The target is a bacterial DUF6966 domain-containing protein: MTKYNTVDLKLKRMVELLQINDSGREWEEALEMLRVEFQNSPKHASSKLLSMYGGMGSLNDIILYRNGQLLLTENNEFDVLREQLHDQVKMST

The starting design is a 66-residue minibinder: PNIFITLKYISIIRKYIPAIIKVLRMKAKNDKNGGDDDDDDKIKRTLRSLIRKLIIRITEFIEFLA

Modelled complex:
């Protein structure tokens, strides 16, 4: 059972997970801007989000740390959310 | 060869190596201390994800160099 079944909720949770990450501020801002953009221009936001997947330095390359400690639960949750978000947005286009 | 793309791949691959080492240390500590099955599952999932991503980036880099 997932509590994050909408695009907005998934992005919100992903931003929260990035906020605890020592080096995730750039992606945090990018995803929060996308979350706002989904309210105004869903098609543009969808295209922009999908372009952030794939290639080196993409969303796939984010590794979550806190105080130098690699996070297990948080990295696993982020991976699940990232995959579900991609599939959800891809299906709606 | 495009030096910017090469340096970016090297930088990303270098991120995965320390992460994998850290998870392997967690595995060793968990096994040594009679670890919880839930913790073992989380460690294994994280390790599998990191290794998969590393292999993908290395494969892409090799193809880029060819």
């Amino acid at each position: 059972m997932t509590k994050y079944n909408t695009v907005d909720l998934k992005l919100k949770r992903m931003v929260e997970l990035l906020q605890i990450n020592d080096s995730g501020r750039e992606w945090e801002e990018a995803l929060e801007m996308l979350r706002v953009e989904f309210q105004n221009s869903p098609k543009h936001a969808s295209s922009k989000l999908l372009s952030m997947y794939g290639g080196m330095g993409s969303l796939n390359d984010i590794i979550l740390y806190r105080n130098g400690q690699l996070l297990l639960t948080e990295n696993n949750e982020f991976d699940v959310l990232r995959e579900q978000l991609h599939d959800q947005v891809k299906m709606s286009t | 060869p495009n030096i910017f793309i090469t340096l970016k791949y090297i930088s990303i691959i270098r991120k995965y190596i320390p992460a994998i080492i850290k998870v392997l240390r967690m595995k060793a500590k968990n096994d040594k201390n009679g670890g919880d099955d839930d913790d073992d599952d989380k460690i294994k999932r994280t390790l599998r994800s990191l290794i998969r991503k590393l292999i993908i980036r290395i494969t892409e880099f090799i193809e880029f160099l060819a």

The site on the target combines loop residues, including Met56, Ile63, Tyr65 and Leu70, with helical ones, including Asn60, Asp61, Leu72, Asn76 and Asp79. The binder lays two helices against it. All structures and outcomes here come from computation, and none has been measured by experiment.

Is the binder mutation Arg57→Ser predicted to be enhancing, neutral or detrimental for affinity? Strongly detrimental. Arg57, on helix 2, forms a salt bridge with target Asp61, hydrogen-bonds to target Ser58 and the Gly55 backbone, and rests against target Met56. With serine, no reliable bound arrangement emerges. A short, uncharged side chain probably cannot span these partners. The starting sequence remains the working design, the one each new variant is built on and compared with.

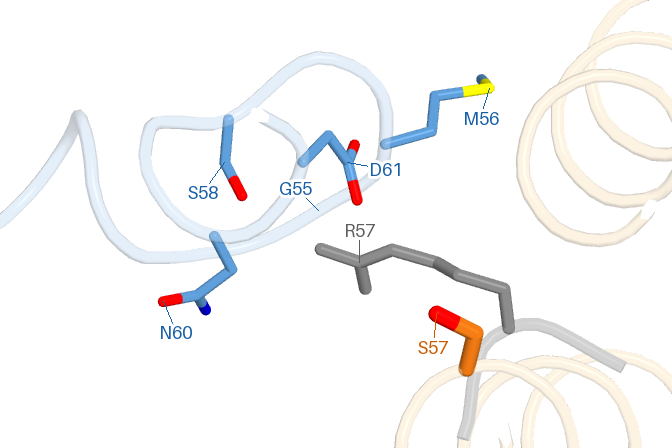
Arg57→Ser beside target Gly55, Met56, Ser58 and Asp61, with the old side chain gray, the new one orange and target residues blue. In every panel, a dashed line is a polar contact in that particular model; the text counts only contacts that most of the models share.

Would Ser49→His/Arg57→Ile likely compromise the binder's hold on the target? Yes, severely, according to the prediction. On helix 2, Ser49 had hydrogen-bonded to target Asp79 and Arg57 had paired with target Asp61, but the variant cannot be placed with confidence. Losing the arginine is a plausible cause, although the histidine's share is unknown.

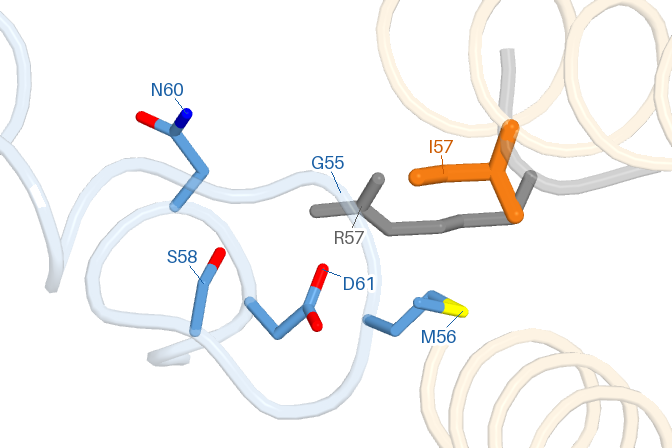
Arg57→Ile near target Gly55, Met56, Ser58 and Asp61.

Is Met26→Leu/Lys53→Glu bad news for predicted binding? Yes, very bad news. Met26 on helix 1 had touched target Leu70 and Leu72, while Lys53 on helix 2 had made a salt bridge with target Asp79 and a hydrogen bond to the target's Asn60 backbone. No convincing complex remains. Glutamate may be repelled by that aspartate, but this trial does not separate the two mutations.

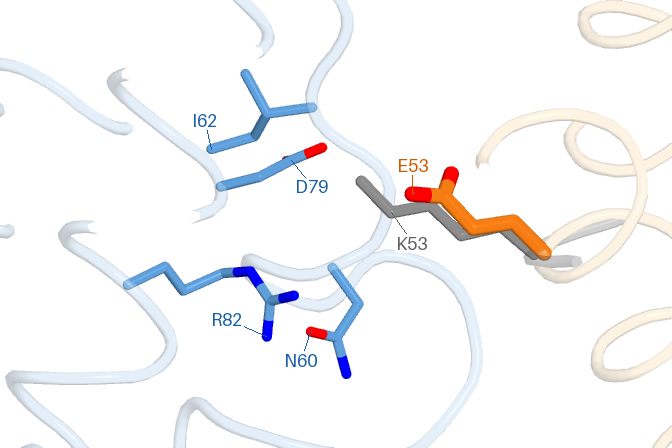
Lys53→Glu, laid onto the earlier design's pose, with target Asn60, Asp79 and Arg82.

Is the target expected to be bound less tightly after Val23→Met/Arg57→Thr? Yes, far less tightly. Val23 on helix 1 had rested against target Leu70, and Arg57 had supplied its network of polar bonds. The binder's placement is now uncertain. As with serine and isoleucine, threonine lacks arginine's reach and charge, which could explain the result whatever the methionine does.

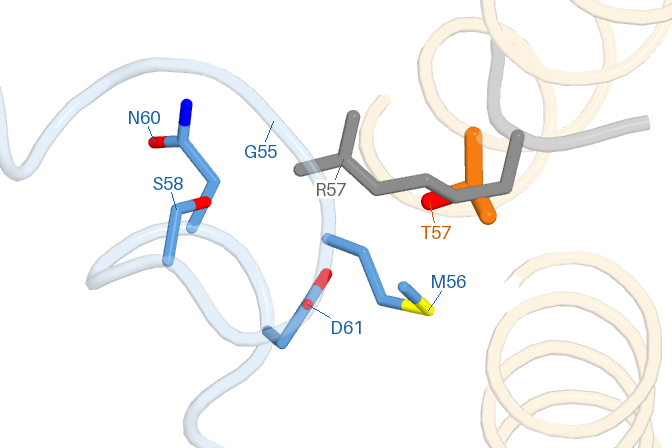
Arg57→Thr alongside target Gly55, Met56, Ser58 and Asp61.

How does Lys15→Tyr affect computed affinity: is it enhancing, neutral or detrimental? Neutral. This helix 1 position trades a hydrogen bond to the target's Asp61 backbone for one to its Ile63 backbone, and the ring also leans on that isoleucine. Binder Ile12 and Tyr16 lose some contacts, so gains and losses may cancel. Lysine stays.

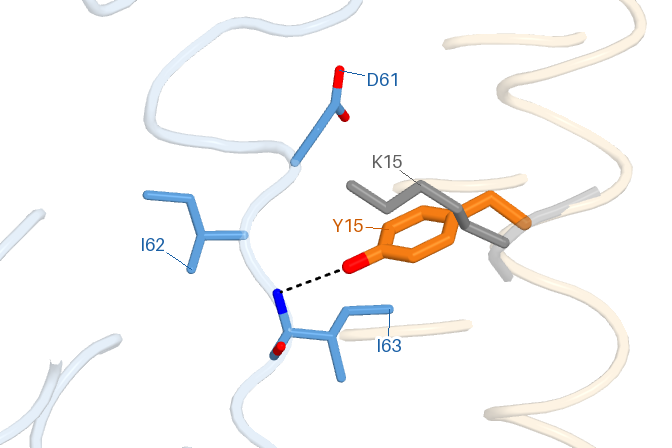
Lys15→Tyr with target Asp61, Ile62 and Ile63.

Would Thr46→Leu likely loosen the binder's hold? Unlikely; the hold is predicted to tighten. Thr46 on helix 2 had touched target Leu72 and hydrogen-bonded to target Asn76. Leucine gives up that bond and fits against both Leu72 and Asn75 of the target. Binder Ile43 now meets target Leu72 as binder Met26 leaves it, and binder Lys22 loses its bond to the target's Gly68 backbone. Better nonpolar packing seems to outweigh the lost bonds. Leu46 enters the working design.

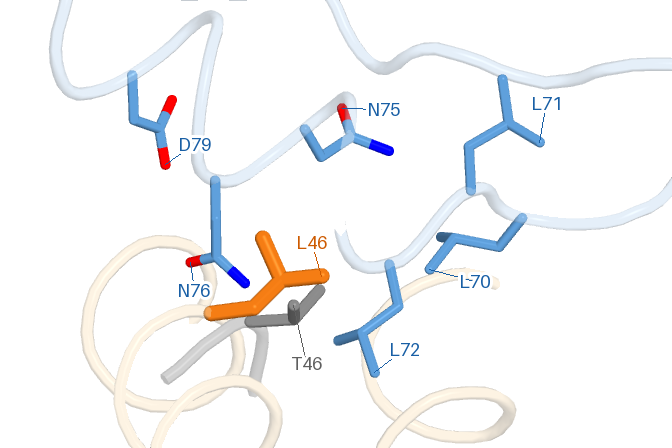
Thr46→Leu among target Leu70, Leu72, Asn75 and Asn76.

Does Tyr9→Trp/Ala19→Met spell bad news for modelled binding? Yes, the loss is large. Both positions lie on helix 1. Tryptophan keeps tyrosine's contact with target Met56, and methionine reaches target Tyr65 as well as alanine's partner, Ile63. However, binder Ile12 and Lys15 disengage from target Asp61, and Lys15 also leaves target Ile63. The added bulk may shift the helix, with either mutation or both responsible.

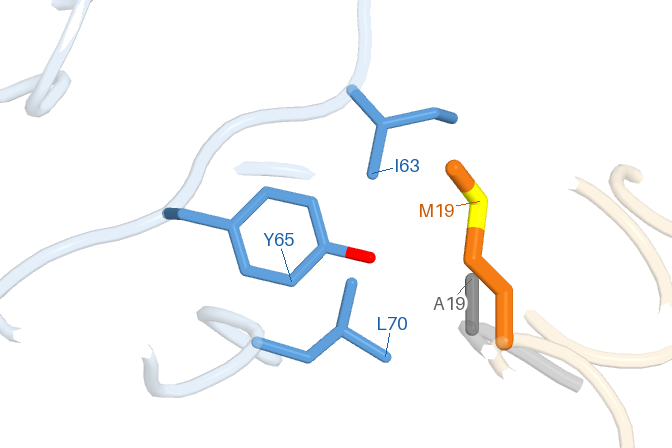
Ala19→Met facing target Ile63, Tyr65 and Leu70.

Will the target be bound less tightly after Ser49→Ala? No, about equally tightly in the prediction. Serine's hydrogen bond to target Asp79 disappears, and alanine only grazes that residue. The bond apparently adds little, perhaps because water can replace it. The working design keeps serine.

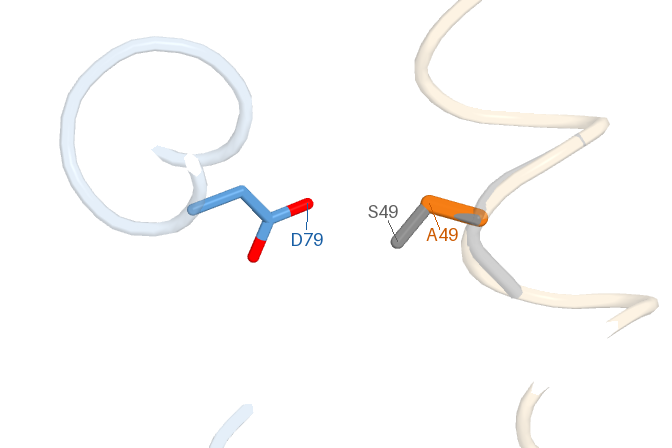
Ser49→Ala next to target Asp79.

Is the predicted effect of Tyr16→Thr on affinity enhancing, neutral or detrimental? Detrimental. From helix 1, tyrosine had hydrogen-bonded to target Asp61 and the Asn60 backbone while lying against target Asp61 and Ile63. Threonine scarcely reaches the isoleucine, and neighbouring binder Lys15 loses its contacts too. Binder Lys22 regains its bond to target Gly68, but that seems a poor substitute for the ring and its hydroxyl.

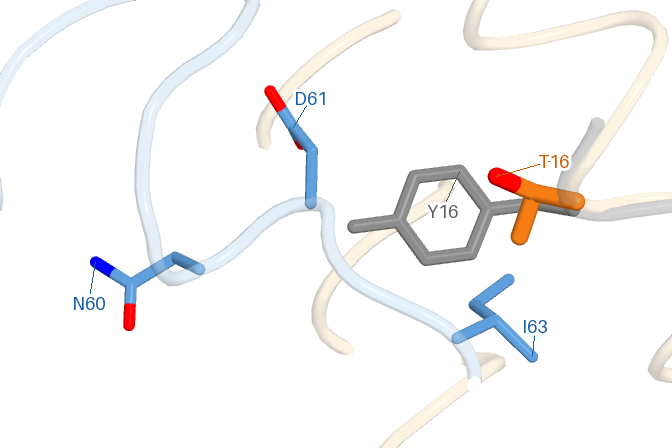
Tyr16→Thr with target Asn60, Asp61 and Ile63.

Would Arg57→Met be expected to compromise the hold on the target? Yes, the modelled hold weakens. Methionine preserves the contact with target Met56 but loses the polar bonds to target Gly55, Ser58 and Asp61. A bound arrangement survives here, unlike with serine, which suggests that a long side chain does part of arginine's job and the charged tip does the rest.

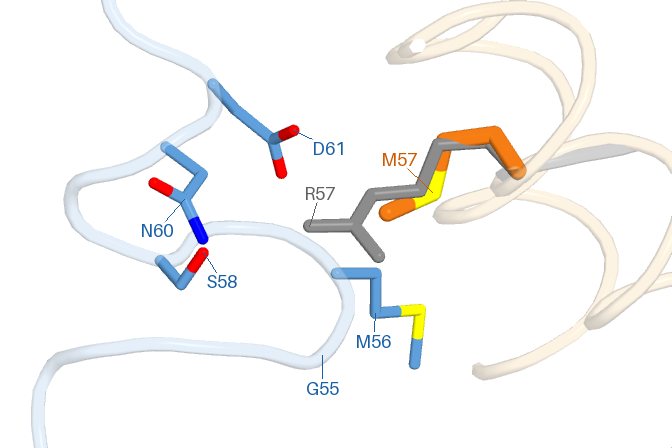
Arg57→Met beside target Gly55, Met56, Ser58 and Asp61.

Is Val23→Thr bad news for computed binding? No, neither good nor bad. Threonine resembles valine in shape but is more polar, and the contact with target Leu70 becomes marginal. Meanwhile, binder Lys22 recovers its hydrogen bond to the target's Gly68 backbone. Either the valine contact is minor or the two changes offset each other. Valine stays.

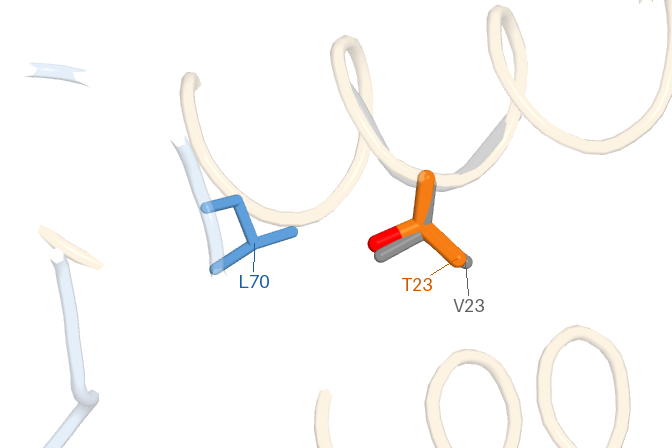
Val23→Thr near target Leu70.

Is the target predicted to be held less tightly after Phe64→Tyr? No, more tightly. The mutation adds a hydroxyl near the end of helix 2, but neither ring has a lasting contact with the target, so the contacts do not explain the gain. Tyr64 joins Leu46 in the working design.

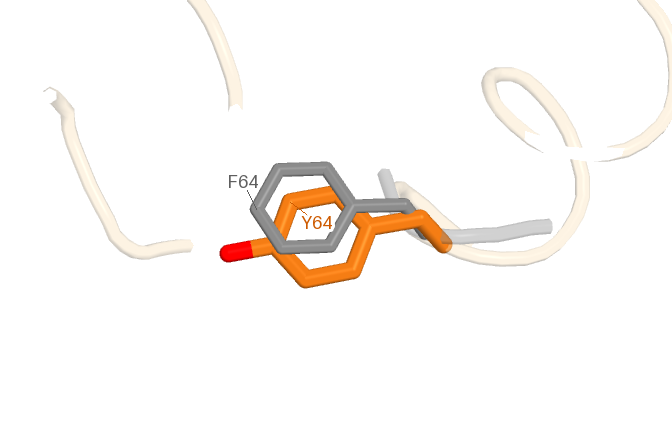
Phe64→Tyr, with no target residue close enough to be drawn.

Should Leu47→Gly be classed as enhancing, neutral or detrimental for predicted affinity? Neutral. Neither residue at this helix 2 position engages the target consistently, though adjacent binder Leu46 picks up a contact with target Leu70. Glycine generally destabilizes helices, yet no clear cost appears here. The mutation is not carried forward.

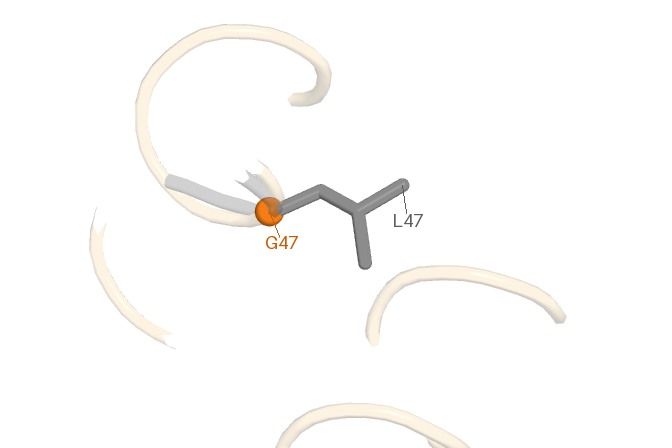
Leu47→Gly, with no target residue near enough to show.

Would Leu46→Ile likely compromise the binder's grip? Yes, it is predicted to weaken. Leucine had touched target Leu72 and Asn75, whereas isoleucine touches target Asn75 and Asn76 and misses Leu72. Like the original threonine, isoleucine branches next to the backbone. Leucine's advantage over both suggests that shape matters here as well as nonpolar character.

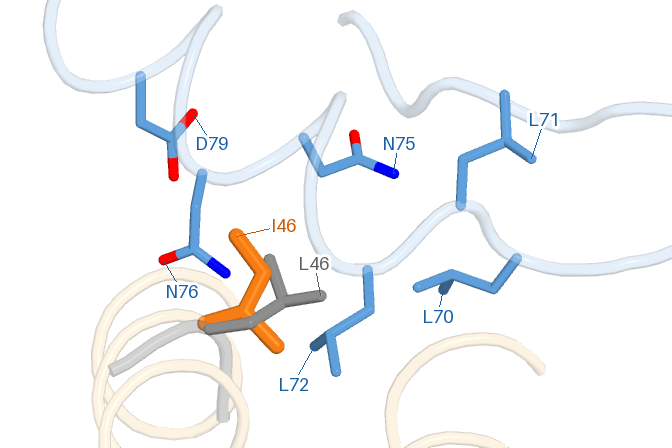
Leu46→Ile among target Leu70, Leu72, Asn75 and Asn76.

Would Ala19→Ile/Lys42→Leu be bad news for binding? Yes, the predicted loss is large. Ile19 extends beyond target Ile63 to Tyr65 and Leu70. On helix 2, Leu42 keeps lysine's contacts with target Leu72 and Asn76 but loses its hydrogen bond to target Thr73. Binder Ile12 and Lys15 again let go of target Asp61. The resemblance to the Met19 variant suggests crowding at position 19, although neither trial isolates it.

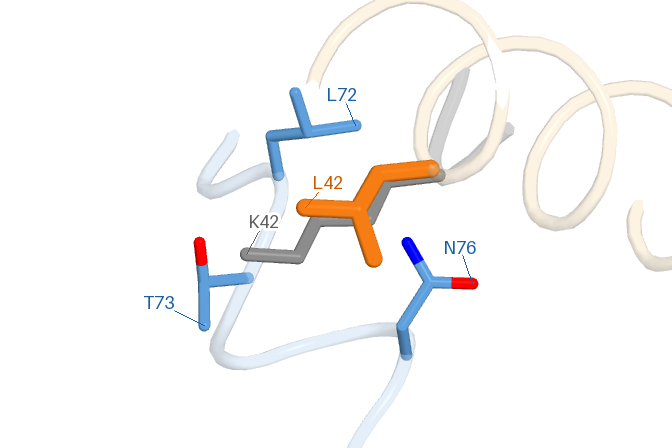
Lys42→Leu with target Leu72, Thr73 and Asn76.

Will the modelled complex be less tight after Pro18→Ile/Asp39→Ile? No, tighter. Before and after, position 18 on helix 1 only brushes target Tyr65, and position 39 on helix 2 only brushes target Leu72. Binder Ile12 even loses touch with target Gly57 and Asp61, so the contacts offer no explanation. Replacing proline may steady the helix, but neither mutation can be credited alone. Both enter the working design.

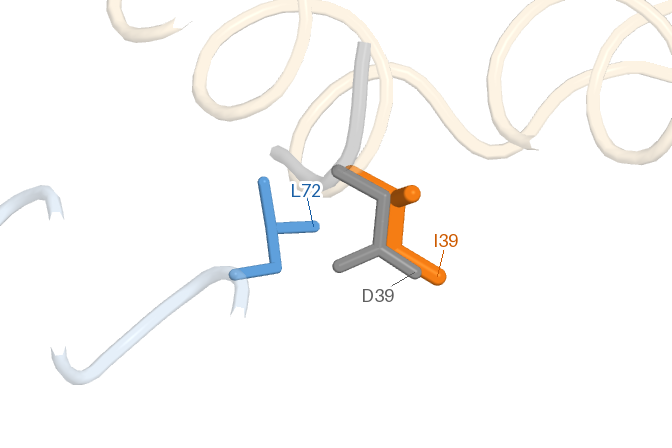
Asp39→Ile near target Leu72.

Is Arg45→Lys enhancing, neutral or detrimental for computed affinity? Neutral. Both side chains extend from helix 2 to lie against target Asn76, and both are long and positively charged. This contact apparently has no special need for arginine's tip. The working design retains Arg45.

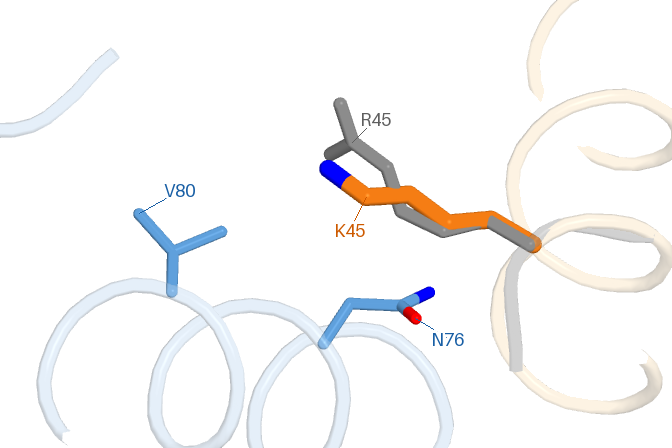
Arg45→Lys beside target Asn76 and Val80.

Would Lys42→Gln likely weaken the hold on the target? Unlikely; the predicted hold stays about the same. Glutamine keeps the contact with target Leu72 and the backbone hydrogen bond to target Asn76, and adds a side-chain bond to the latter. Binder Arg57, however, loses its contacts with target Met56 and Ser58, which may offset the gain. Lysine stays.

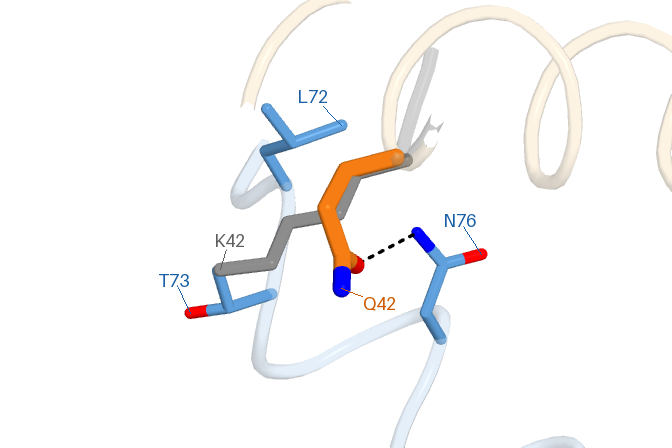
Lys42→Gln with target Leu72, Thr73 and Asn76.

The best design overall carries Pro18→Ile/Asp39→Ile/Thr46→Leu/Phe64→Tyr. Its interface is modelled with confidence, and it is predicted to bind far better than the start.

Its sequence is: PNIFITLKYISIIRKYIIAIIKVLRMKAKNDKNGGDDDIDDKIKRLLRSLIRKLIIRITEFIEYLA

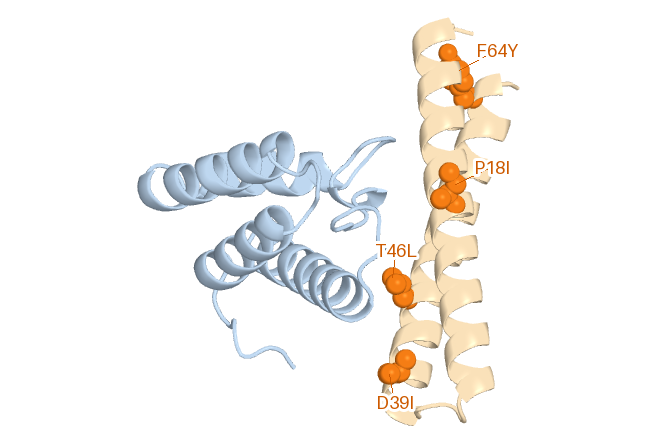
The whole final complex, with the target pale blue, the binder pale orange and the side chains that differ from the start as orange spheres.

Against this target, the predictions favor a binder that surrounds the target's Asp61 with far-reaching polar side chains: arginine at position 57 for a salt bridge and bonds to the nearby loop, and tyrosine at 16 for hydrogen bonds and contact with target Ile63. At binder position 46 they favor leucine, which meets target Leu72 and Asn75, over threonine or isoleucine. Evidence from paired mutations, which is less certain, supports lysine at 53 opposite target Asp79 and a small residue at 19 against target Ile63.

The predictions also favor binder Tyr64 and the Ile18/Ile39 pair, for reasons the contacts do not reveal, and they tolerate the single mutations tried at binder positions 15, 23, 42, 45, 47 and 49. They argue against shortening or neutralizing Arg57, shrinking Tyr16 or branching next to the backbone at 46 and, more tentatively, against a negative charge at 53 or extra bulk at 19.